The target is the large ribosomal subunit protein uL24 from Methanonatronarchaeia, or possibly one domain of it: MTKQPRKQRKNRSNAPLHKRQKFMGANLSKKMQEKFDKKTMPVRVGDEVEVVRGDYKGEKGEVTEVDMKNERIAIEGVTIRKSDESQEPAYIHPSNIKIIDLDTSDRMRVKKLER

The starting binder is a nanobody, numbered sequentially along its chain as the target is: EVQLVESGGGVVQPGGSLRLSCAASGSIFSIYDMAWYRQAPGKQRELVALIKSDGSTESADSVKGRFTISRVNAKDTVYLQMNSLRPEDTALYYCYMFRLRILSLKEYWGQGTLVTVSS

In silico complex, binder last:
């Protein structure tokens, strides 16, 4: 009898993933903090953000990608020019951005903001 | 830069069919709501049909049962299938792409494609 309970790939990977979703939080702009009495929110594709530190400080744009595995985001118009002239996203950690406008396509998020 | 490019307009006889297409570029199409508007000469622009990012649809009463809006996110394209066309459907048809944010409305309009229904 060689069949034993296989280690559920889901068991180990799911637990860290659930905790990692917290790491995608970013500060709200001062205006948004005052409006919603919240300091941070998980960043989502479609949010408008501003980079607040690092090489791209001051850049603004729409979040085009959220990579929870690597804890980074991509922002429209914020790219790296490679030595071969190609461009790729300049991936940025959520701690280096602030959210200046929130996407409302997710109704659960909207309900959470309404309290 | 976001661009919307409509196609599929033309001249068609009453009772005929046309399929309008609108291809989007420069954005994450799948999170946007899409709509078709039309404007006949001398009239105000009116909503024809709307399809939300979740795929749910709404249509104006004047076109229900005749026009069907659809989207294919893998192609960044929204469609309007127009059946049983009537002379009153003659108009410039505009593609509209939008997303509501808390502090703003992000919206884009196409240039329009002309549909003429005449015998």
């Amino acid at each position: 009898m060689t069949k034993q309970p296989r280690k559920q790939r889901k068991n180990r990977s799911n637990a860290p993933l659930h905790k990692r979703q917290k790491f995608m939080g970013a500060n709200l702009s001062k205006k948004m903090q005052e409006k919603f009495d919240k300091k941070t929110m998980p960043v989502r594709v479609g949010d408008e953000v501003e980079v607040v530190r690092g090489d791209y400080k001051g850049e603004k744009g729409e979040v085009t990608e959220v990579d929870m595995k690597n804890e980074r985001i991509a922002i429209e118009g914020v790219t790296i020019r490679k030595s071969d002239e190609s461009q790729e996203p300049a991936y940025i950690h959520p701690s280096n951005i602030k959210i200046i406008d929130l996407d409302t396509s997710d109704r659960m998020r909207v309900k959470k903001l309404e309290r | 830069e976001v661009q919307l490019v409509e196609s599929g307009g033309g001249v068609v006889q009453p009772g005929g069919s046309l399929r309008l297409s609108c291809a989007a570029s420069g954005s994450i199409f799948s999170i946007y709501d899409m709509a078709w508007y039309r404007q006949a000469p001398g009239k105000q622009r009116e909503l024809v049909a709307l399809i939300k990012s979740d795929g749910s649809t709404e249509s104006a009463d004047s076109v229900k049962g005749r026009f069907t809006i659809s989207r294919v996110n893998a192609k960044d394209t929204v469609y309007l299938q127009m059946n049983s066309l009537r002379p009153e459907d003659t108009a410039l048809y505009y593609c509209y792409m939008f997303r509501l944010r808390i502090l703003s409305l992000k919206e884009y309009w196409g240039q329009g494609t002309l549909v003429t229904v005449s015998s």

The binder's CDR3 loop lies across an acidic stretch of the target that includes Glu48, Glu62, Asp101 and Asp103, and reaches a helical patch formed by Lys31, Met32, Lys35 and Phe36. CDR1 sits near the target's Val45, Glu62 and Thr64. Every structure and binding effect here is a computed estimate, and none has been measured. Each mutant is built from and compared with the best design so far, called the working design.

We begin with Leu103His in CDR3. The leucine rests against the target's Lys31, Met32, Lys35 and Asp101. When histidine is introduced, the predicted complex is weaker. The mutant has no reliable placement on the target, perhaps because a polar ring suits methionine and the hydrocarbon stems of lysines poorly.

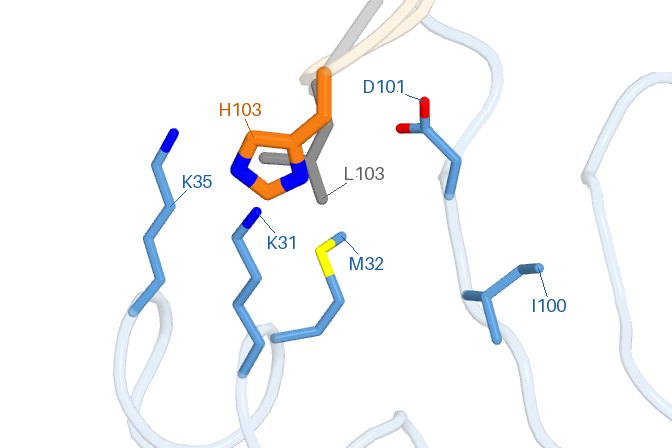
Leu103His, with the old side chain in gray, the new in orange, and target residues including Lys31, Met32 and Lys35 in blue. Only one of the repeated predictions is pictured each time, with dashes for its possible hydrogen bonds; the text follows the consensus of the predictions, so the two can differ.

Next come Lys52Gln, Arg101Tyr and Leu103Val. In the binder, Lys52 of CDR2 has no lasting contact, Arg101 forms salt bridges with the target's Glu48 and Glu62, and Leu103 covers the helical patch. After these replacements, the binder is expected to lose affinity. Its position becomes uncertain, and either the lost charge pairing or valine's shorter reach could be responsible.

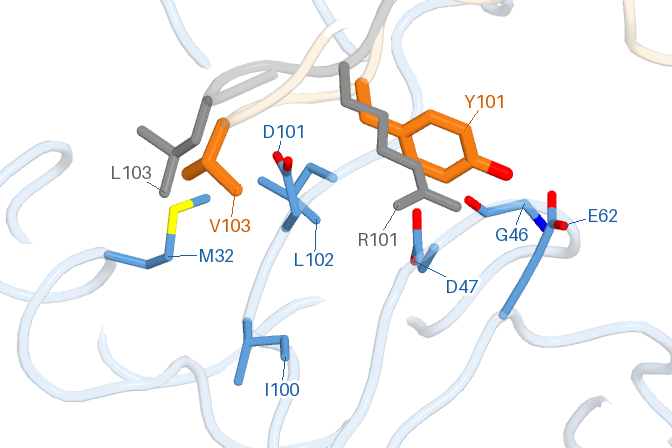
Arg101Tyr and Leu103Val, overlaid on the earlier pose near the target's Met32, Glu62 and Asp101.

Leu103Arg puts a positive charge where leucine meets the target's Lys31, Met32 and Lys35. Predicted binding deteriorates, and no convincing complex emerges. Although the target's Asp101 is close, the lysines probably make this spot unwelcoming to another cation.

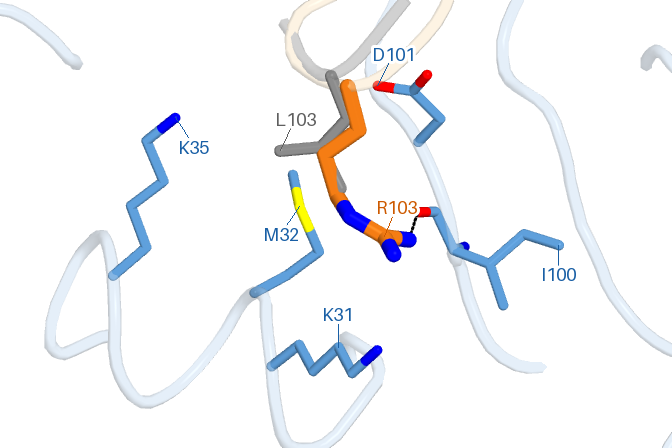
Leu103Arg beside the target's Lys31, Met32, Lys35 and Asp101.

Arg99Ala trims a CDR3 side chain that pairs with the target's Glu62 and Asp103 and hydrogen-bonds to the backbone of Gly46. For modelled binding, this is harmful. The binder finds no settled position, which suggests that a long, positive side chain here anchors the loop.

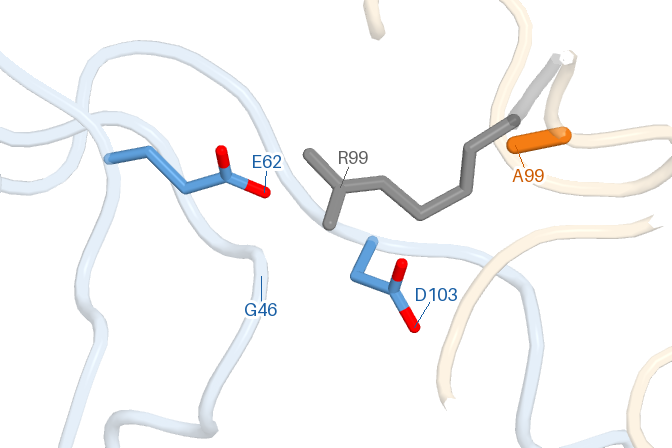
Arg99Ala, overlaid on the earlier pose by the target's Gly46, Glu62 and Asp103.

Glu58Lys reverses the charge of a CDR2 residue with no consistent target contact. With lysine introduced, the predicted complex is about as tight as before, and the working design stays. The lysine also makes no lasting contact, presumably being too distant to matter, though the binder's Arg99 adds a hydrogen bond to the target's Ser105.

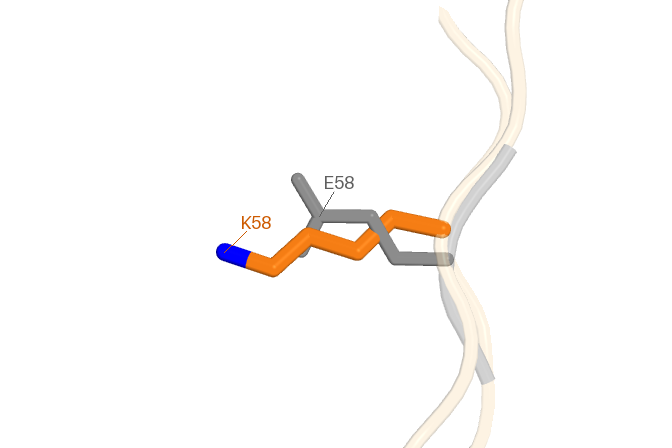
Glu58Lys, with no target residue near enough to draw.

Ile102Ser shrinks a CDR3 residue nestled among the target's Met32, Lys35, Phe36, Leu102, Thr104 and Leu113, with backbone hydrogen bonds to Asp101 and Leu102. Afterward, expected affinity roughly matches the working design's, and isoleucine is retained. The binder shifts, leaving serine only a backbone hydrogen bond to the target's Thr104. The binder's Arg101 gives up the target's Gly46 and Glu48 for Thr104, and its Ile28 gains a backbone bond to the target's Glu62. This rearrangement may offset the lost packing.

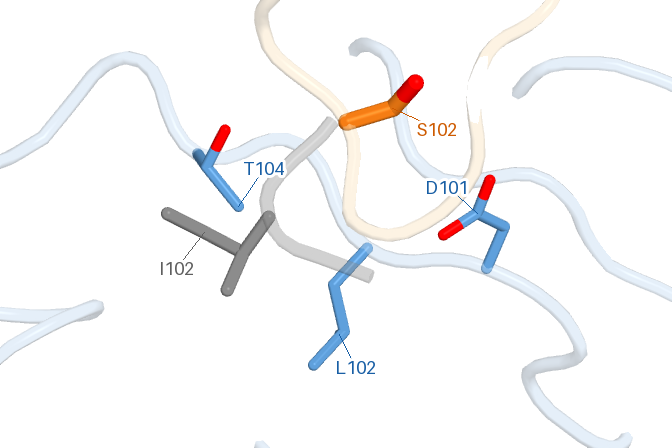
Ile102Ser near the target's Asp101, Leu102 and Thr104, with the old binder overlaid on the new pose.

Arg99Asn, Leu100Thr and Ser104Lys alter CDR3 together. The arginine bridges the target's Glu62 and Asp103, the leucine's backbone bonds to Thr104, and the serine bonds to Asp101. Computed binding worsens, with no dependable pose. Removing the charge at binder position 99 might suffice, but the effects cannot be separated.

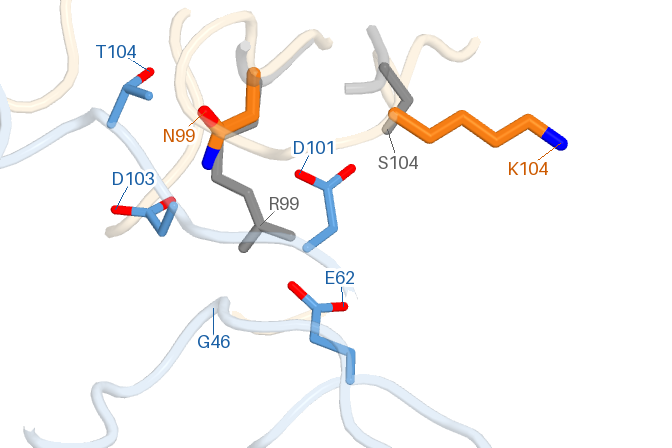
Arg99Asn and Ser104Lys, overlaid on the earlier pose near the target's Glu62, Asp101 and Asp103.

Arg99His places a ring where arginine reaches the target's Gly46, Glu62 and Asp103. The replacement is predicted to harm binding, and the complex is poorly defined. Histidine is shorter and mostly uncharged at neutral pH, so it probably cannot sustain the salt bridges.

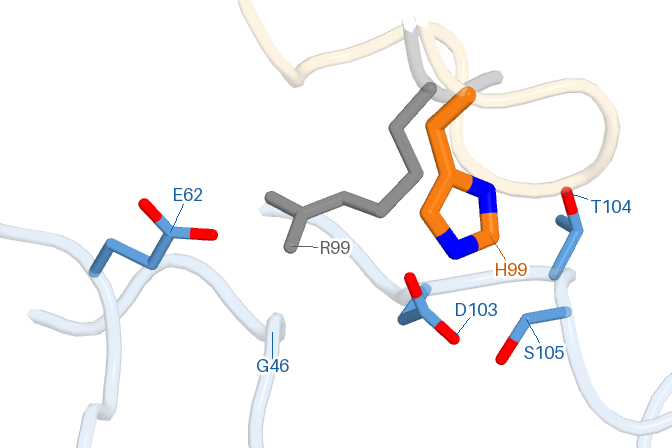
Arg99His, overlaid on the earlier pose by the target's Gly46, Glu62 and Asp103.

In CDR1, Ile28Thr changes a residue lying against the target's Val45 and Thr64. When threonine is introduced, the modelled complex is essentially no different in strength, so the working design stands. Threonine only grazes the target's Thr64, suggesting that the isoleucine's packing contributes little.

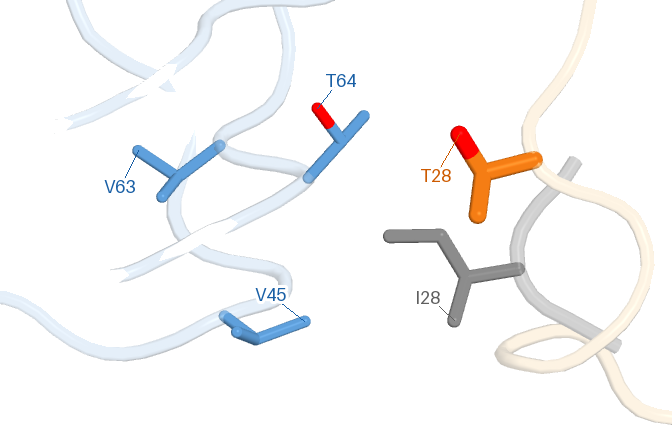
Ile28Thr beside the target's Val45, Val63 and Thr64.

The next mutant combines Ile28Val, Ile102Asn and Ser104Phe. The isoleucines contact the target's Val45 and the hollow by Phe36, respectively, and the serine bonds to Asp101. After these replacements, predicted affinity falls, and the binder cannot be placed with confidence. An amide in a greasy hollow and a phenyl ring beside a carboxylate are both plausible causes.

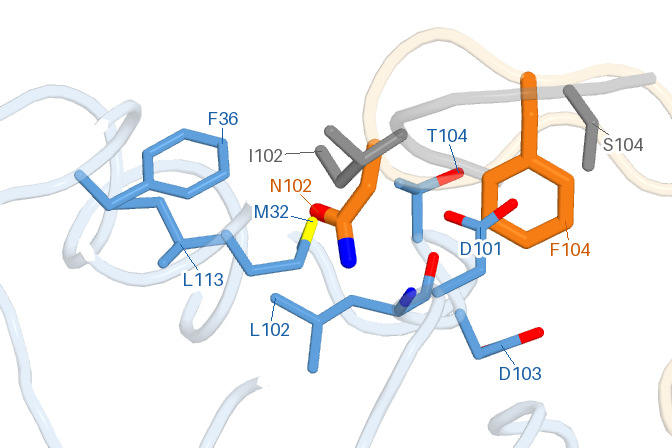
Ile102Asn and Ser104Phe, overlaid on the earlier pose near the target's Met32, Phe36 and Asp101.

Arg99Leu, Arg101Leu and Ser104Asp change binder residues that engage the target's Glu48, Glu62, Asp101 and Asp103. Binding is expected to deteriorate. No clear pose forms, plausibly because the loop sheds positive charge and gains a negative one while facing an acidic surface.

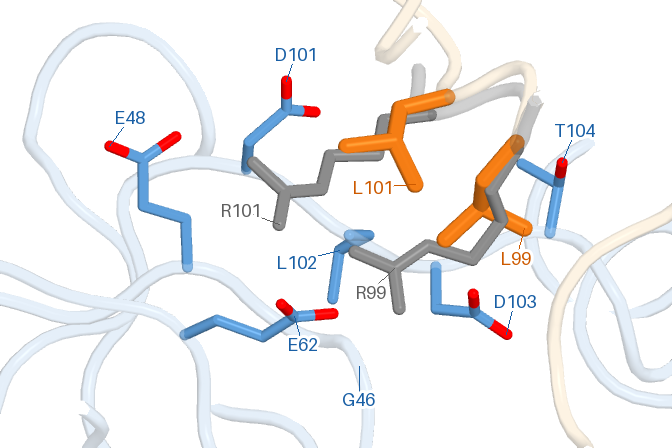
Arg99Leu and Arg101Leu, overlaid on the earlier pose near the target's Glu48, Glu62 and Asp103.

Arg99Gln, Leu100Phe and Arg101Asn replace the same arginines and the leucine between them, whose backbone bonds to the target's Thr104. For predicted binding, the combination is detrimental, and the pose is unreliable. Amides can donate hydrogen bonds but cannot form salt bridges, which may be the shortfall at binder position 99.

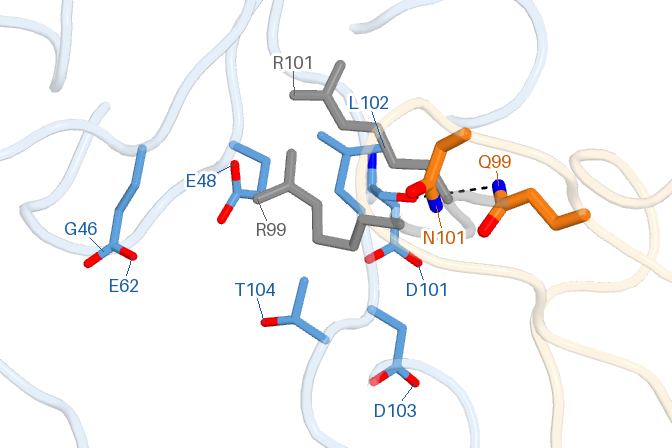
Arg99Gln and Arg101Asn near the target's Gly46, Glu48, Glu62 and Asp103.

Gly26Asp, Arg99Phe and Arg101Gln involve a CDR1 glycine that brushes the target's Glu76, along with the arginines that share Glu62. When they are introduced, the computed complex is weaker and has no well-defined arrangement. Each makes the binder more negative, a likely handicap against these carboxylates.

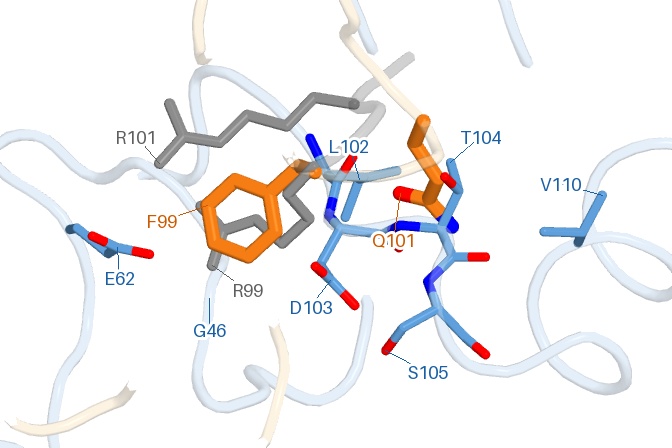
Arg99Phe and Arg101Gln, overlaid on the earlier pose near the target's Gly46, Glu62 and Asp103.

Ile102Gln returns to the residue tucked against the target's Met32, Phe36 and Leu102. After this replacement, the binder is predicted to lose affinity, and its placement is doubtful. Polarity alone cannot explain this, since serine is tolerated. A larger polar group may be harder to accommodate, even by shifting.

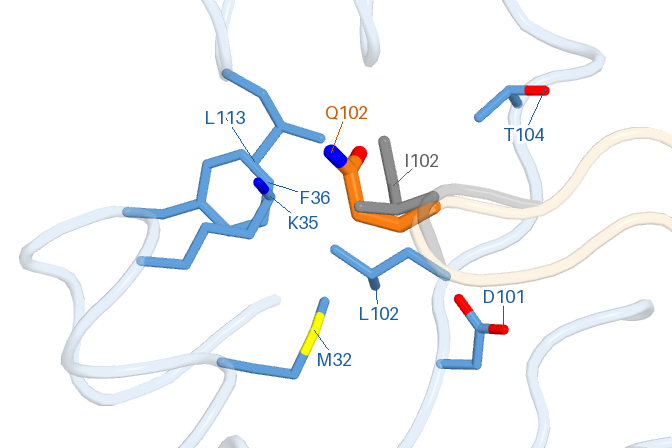
Ile102Gln, overlaid on the earlier pose among the target's Met32, Lys35, Phe36 and Leu102.

Now consider Leu100Phe, Arg101Met and Leu103Phe. The old residues provide, in order, the backbone bond to the target's Thr104, salt bridges to Glu48 and Glu62, and packing on the helical patch. Predicted binding improves greatly, and this mutant becomes the working design. The binder's Phe100 only skims the target, while its Met101 lies along the target's Asp101, Leu102 and Asp103. Its Phe103 keeps the leucine's partners, perhaps covering them more fully. Elsewhere, the binder's Ser104 loses its backbone bond to the target's Asp101, and its Lys106 takes over pairing with Glu48. Position 101 can evidently do without a charge, though no single replacement can be credited.

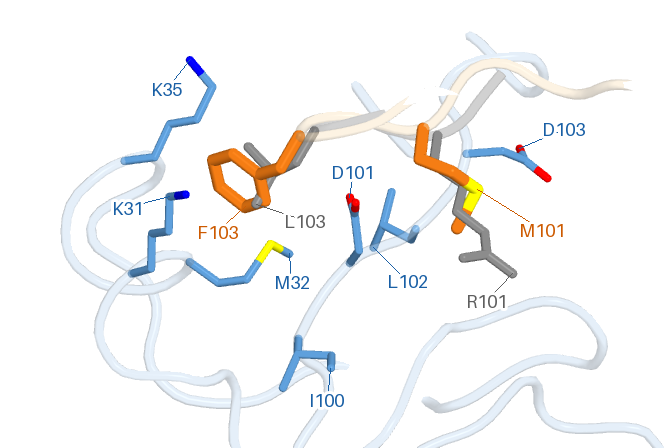
Arg101Met and Leu103Phe against the target's Lys31, Met32, Lys35, Asp101 and Leu102.

Ile28Phe, Phe103Tyr and Lys106Pro follow. The isoleucine now touches the target's Val45, Glu62 and Thr64, the phenylalanine covers the helical patch, and the lysine pairs with Glu48. For modelled binding, the set is severely harmful, leaving no credible pose. Proline removes a salt bridge and constrains the backbone, making it a suspect, but the added bulk or hydroxyl could also contribute.

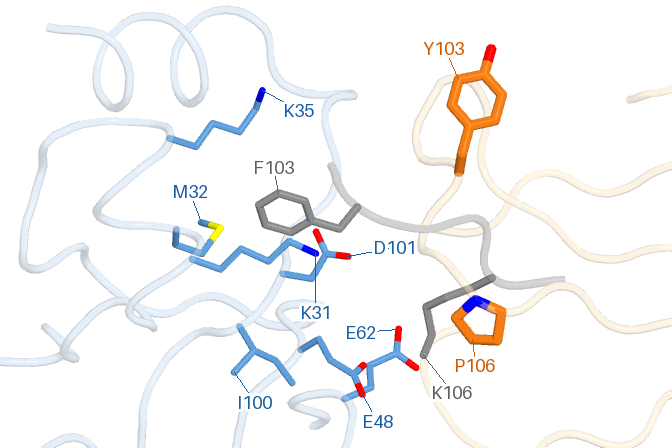
Phe103Tyr and Lys106Pro, overlaid on the earlier pose near the target's Met32, Lys35 and Glu48.

Gly26Tyr adds a large side chain where the binder has only glancing contact with the target's Glu76. When tyrosine is introduced, the predicted complex is tighter, and the replacement joins the working design. The tyrosine lies against the target's Glu62 and Glu76 and hydrogen-bonds to Glu62, while the binder's Ser104 regains its backbone bond to Asp101. The ring probably fills unused space while offering a donor to a carboxylate.

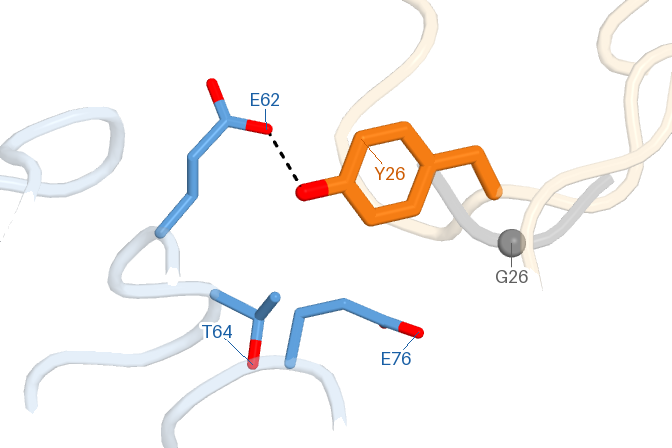
Gly26Tyr beside the target's Glu62, Thr64 and Glu76.

Arg99Lys, Phe100Arg and Ser104Asn revisit the CDR3 residues that hold the target's Glu62 and Asp103, Thr104, and Asp101, respectively. After these replacements, the binder is expected to gain affinity, and all are carried forward. Lysine preserves the salt bridges and the bond to the target's Gly46, arginine keeps a backbone bond to Thr104, and asparagine bonds to Asp101 as serine did. The binder's Val2 now meets the target's Glu76, and its Met101 extends to Asp47 and Glu48. Extra positive charge and closer packing may both help, but their shares are unknown.

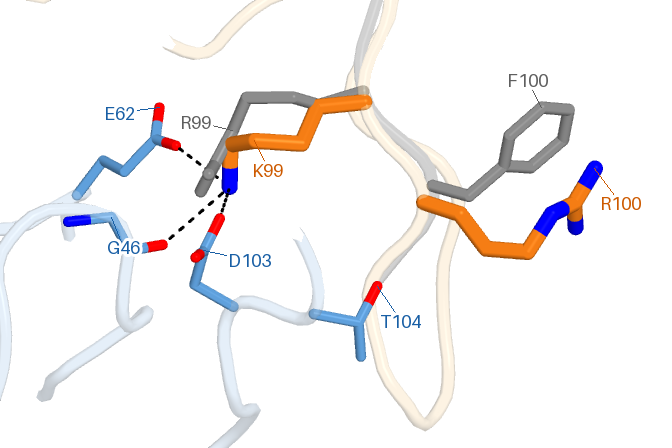
Arg99Lys and Phe100Arg near the target's Gly46, Glu62, Asp103 and Thr104.

Ser27Phe, Ile102Ser and Asn104His change a CDR1 serine that grazes the target's Thr64, the isoleucine packed by Phe36, and the asparagine bonded to Asp101. Computed binding deteriorates, so the working design is unchanged. Phenylalanine rests on the target's Thr64, and histidine still bonds to Asp101. Serine adds hydrogen bonds and touches the target's Phe36, but gives up packing on Lys35, Leu102 and Thr104. The binder's Val2 loses the target's Glu76, and its Met101 and Lys106 lose Glu48. These losses may outweigh the gains, though serine, tolerated alone earlier, cannot be singled out.

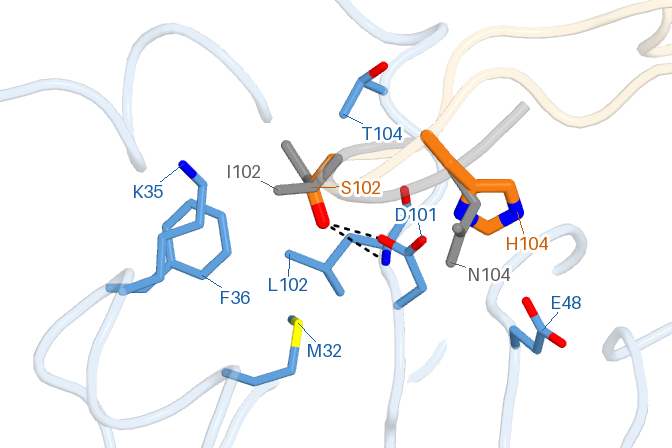
Ile102Ser and Asn104His near the target's Lys35, Phe36, Asp101 and Leu102.

The best design overall carries Gly26Tyr, Arg99Lys, Leu100Arg, Arg101Met, Leu103Phe and Ser104Asn. It has a confidently modelled interface and is predicted to bind far better than the starting nanobody: EVQLVESGGGVVQPGGSLRLSCAASYSIFSIYDMAWYRQAPGKQRELVALIKSDGSTESADSVKGRFTISRVNAKDTVYLQMNSLRPEDTALYYCYMFKRMIFNLKEYWGQGTLVTVSS

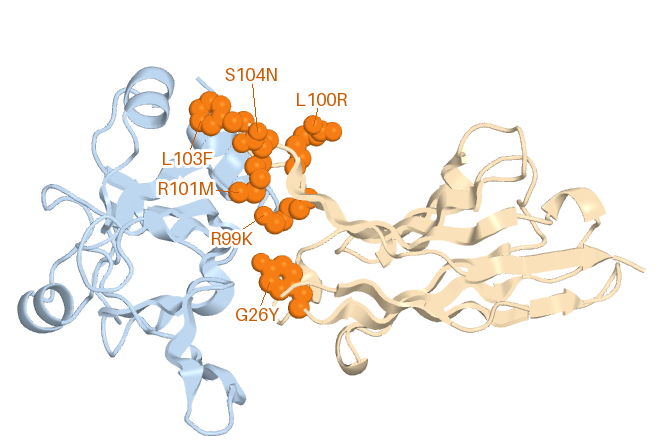
The final complex, with the target in pale blue, the binder in pale orange and side chains that differ from the start as orange spheres.

The predictions favor a binder whose CDR3 combines positive charge with nonpolar packing. Position 99 wants lysine or arginine for the target's Glu62 and Asp103, and the binder's Lys106 suits Glu48. Position 103 favors phenylalanine or leucine against the target's Met32 and neighboring lysines. Isoleucine remains the safest choice at 102, packing by the target's Phe36 while its backbone bonds to Asp101 and Leu102. With evidence only from combined replacements, methionine suits 101, and a small hydrogen-bonding residue, asparagine or serine, suits 104. Position 100 makes its contact through the backbone and accepts varied side chains.

In CDR1, the predictions favor tyrosine at 26, reaching the target's Glu62 and Glu76. They argue against an uncharged residue at binder position 99, histidine or arginine at 103, and glutamine at 102. More tentatively, they also discourage proline at 106 and new acidic side chains facing the target's carboxylates.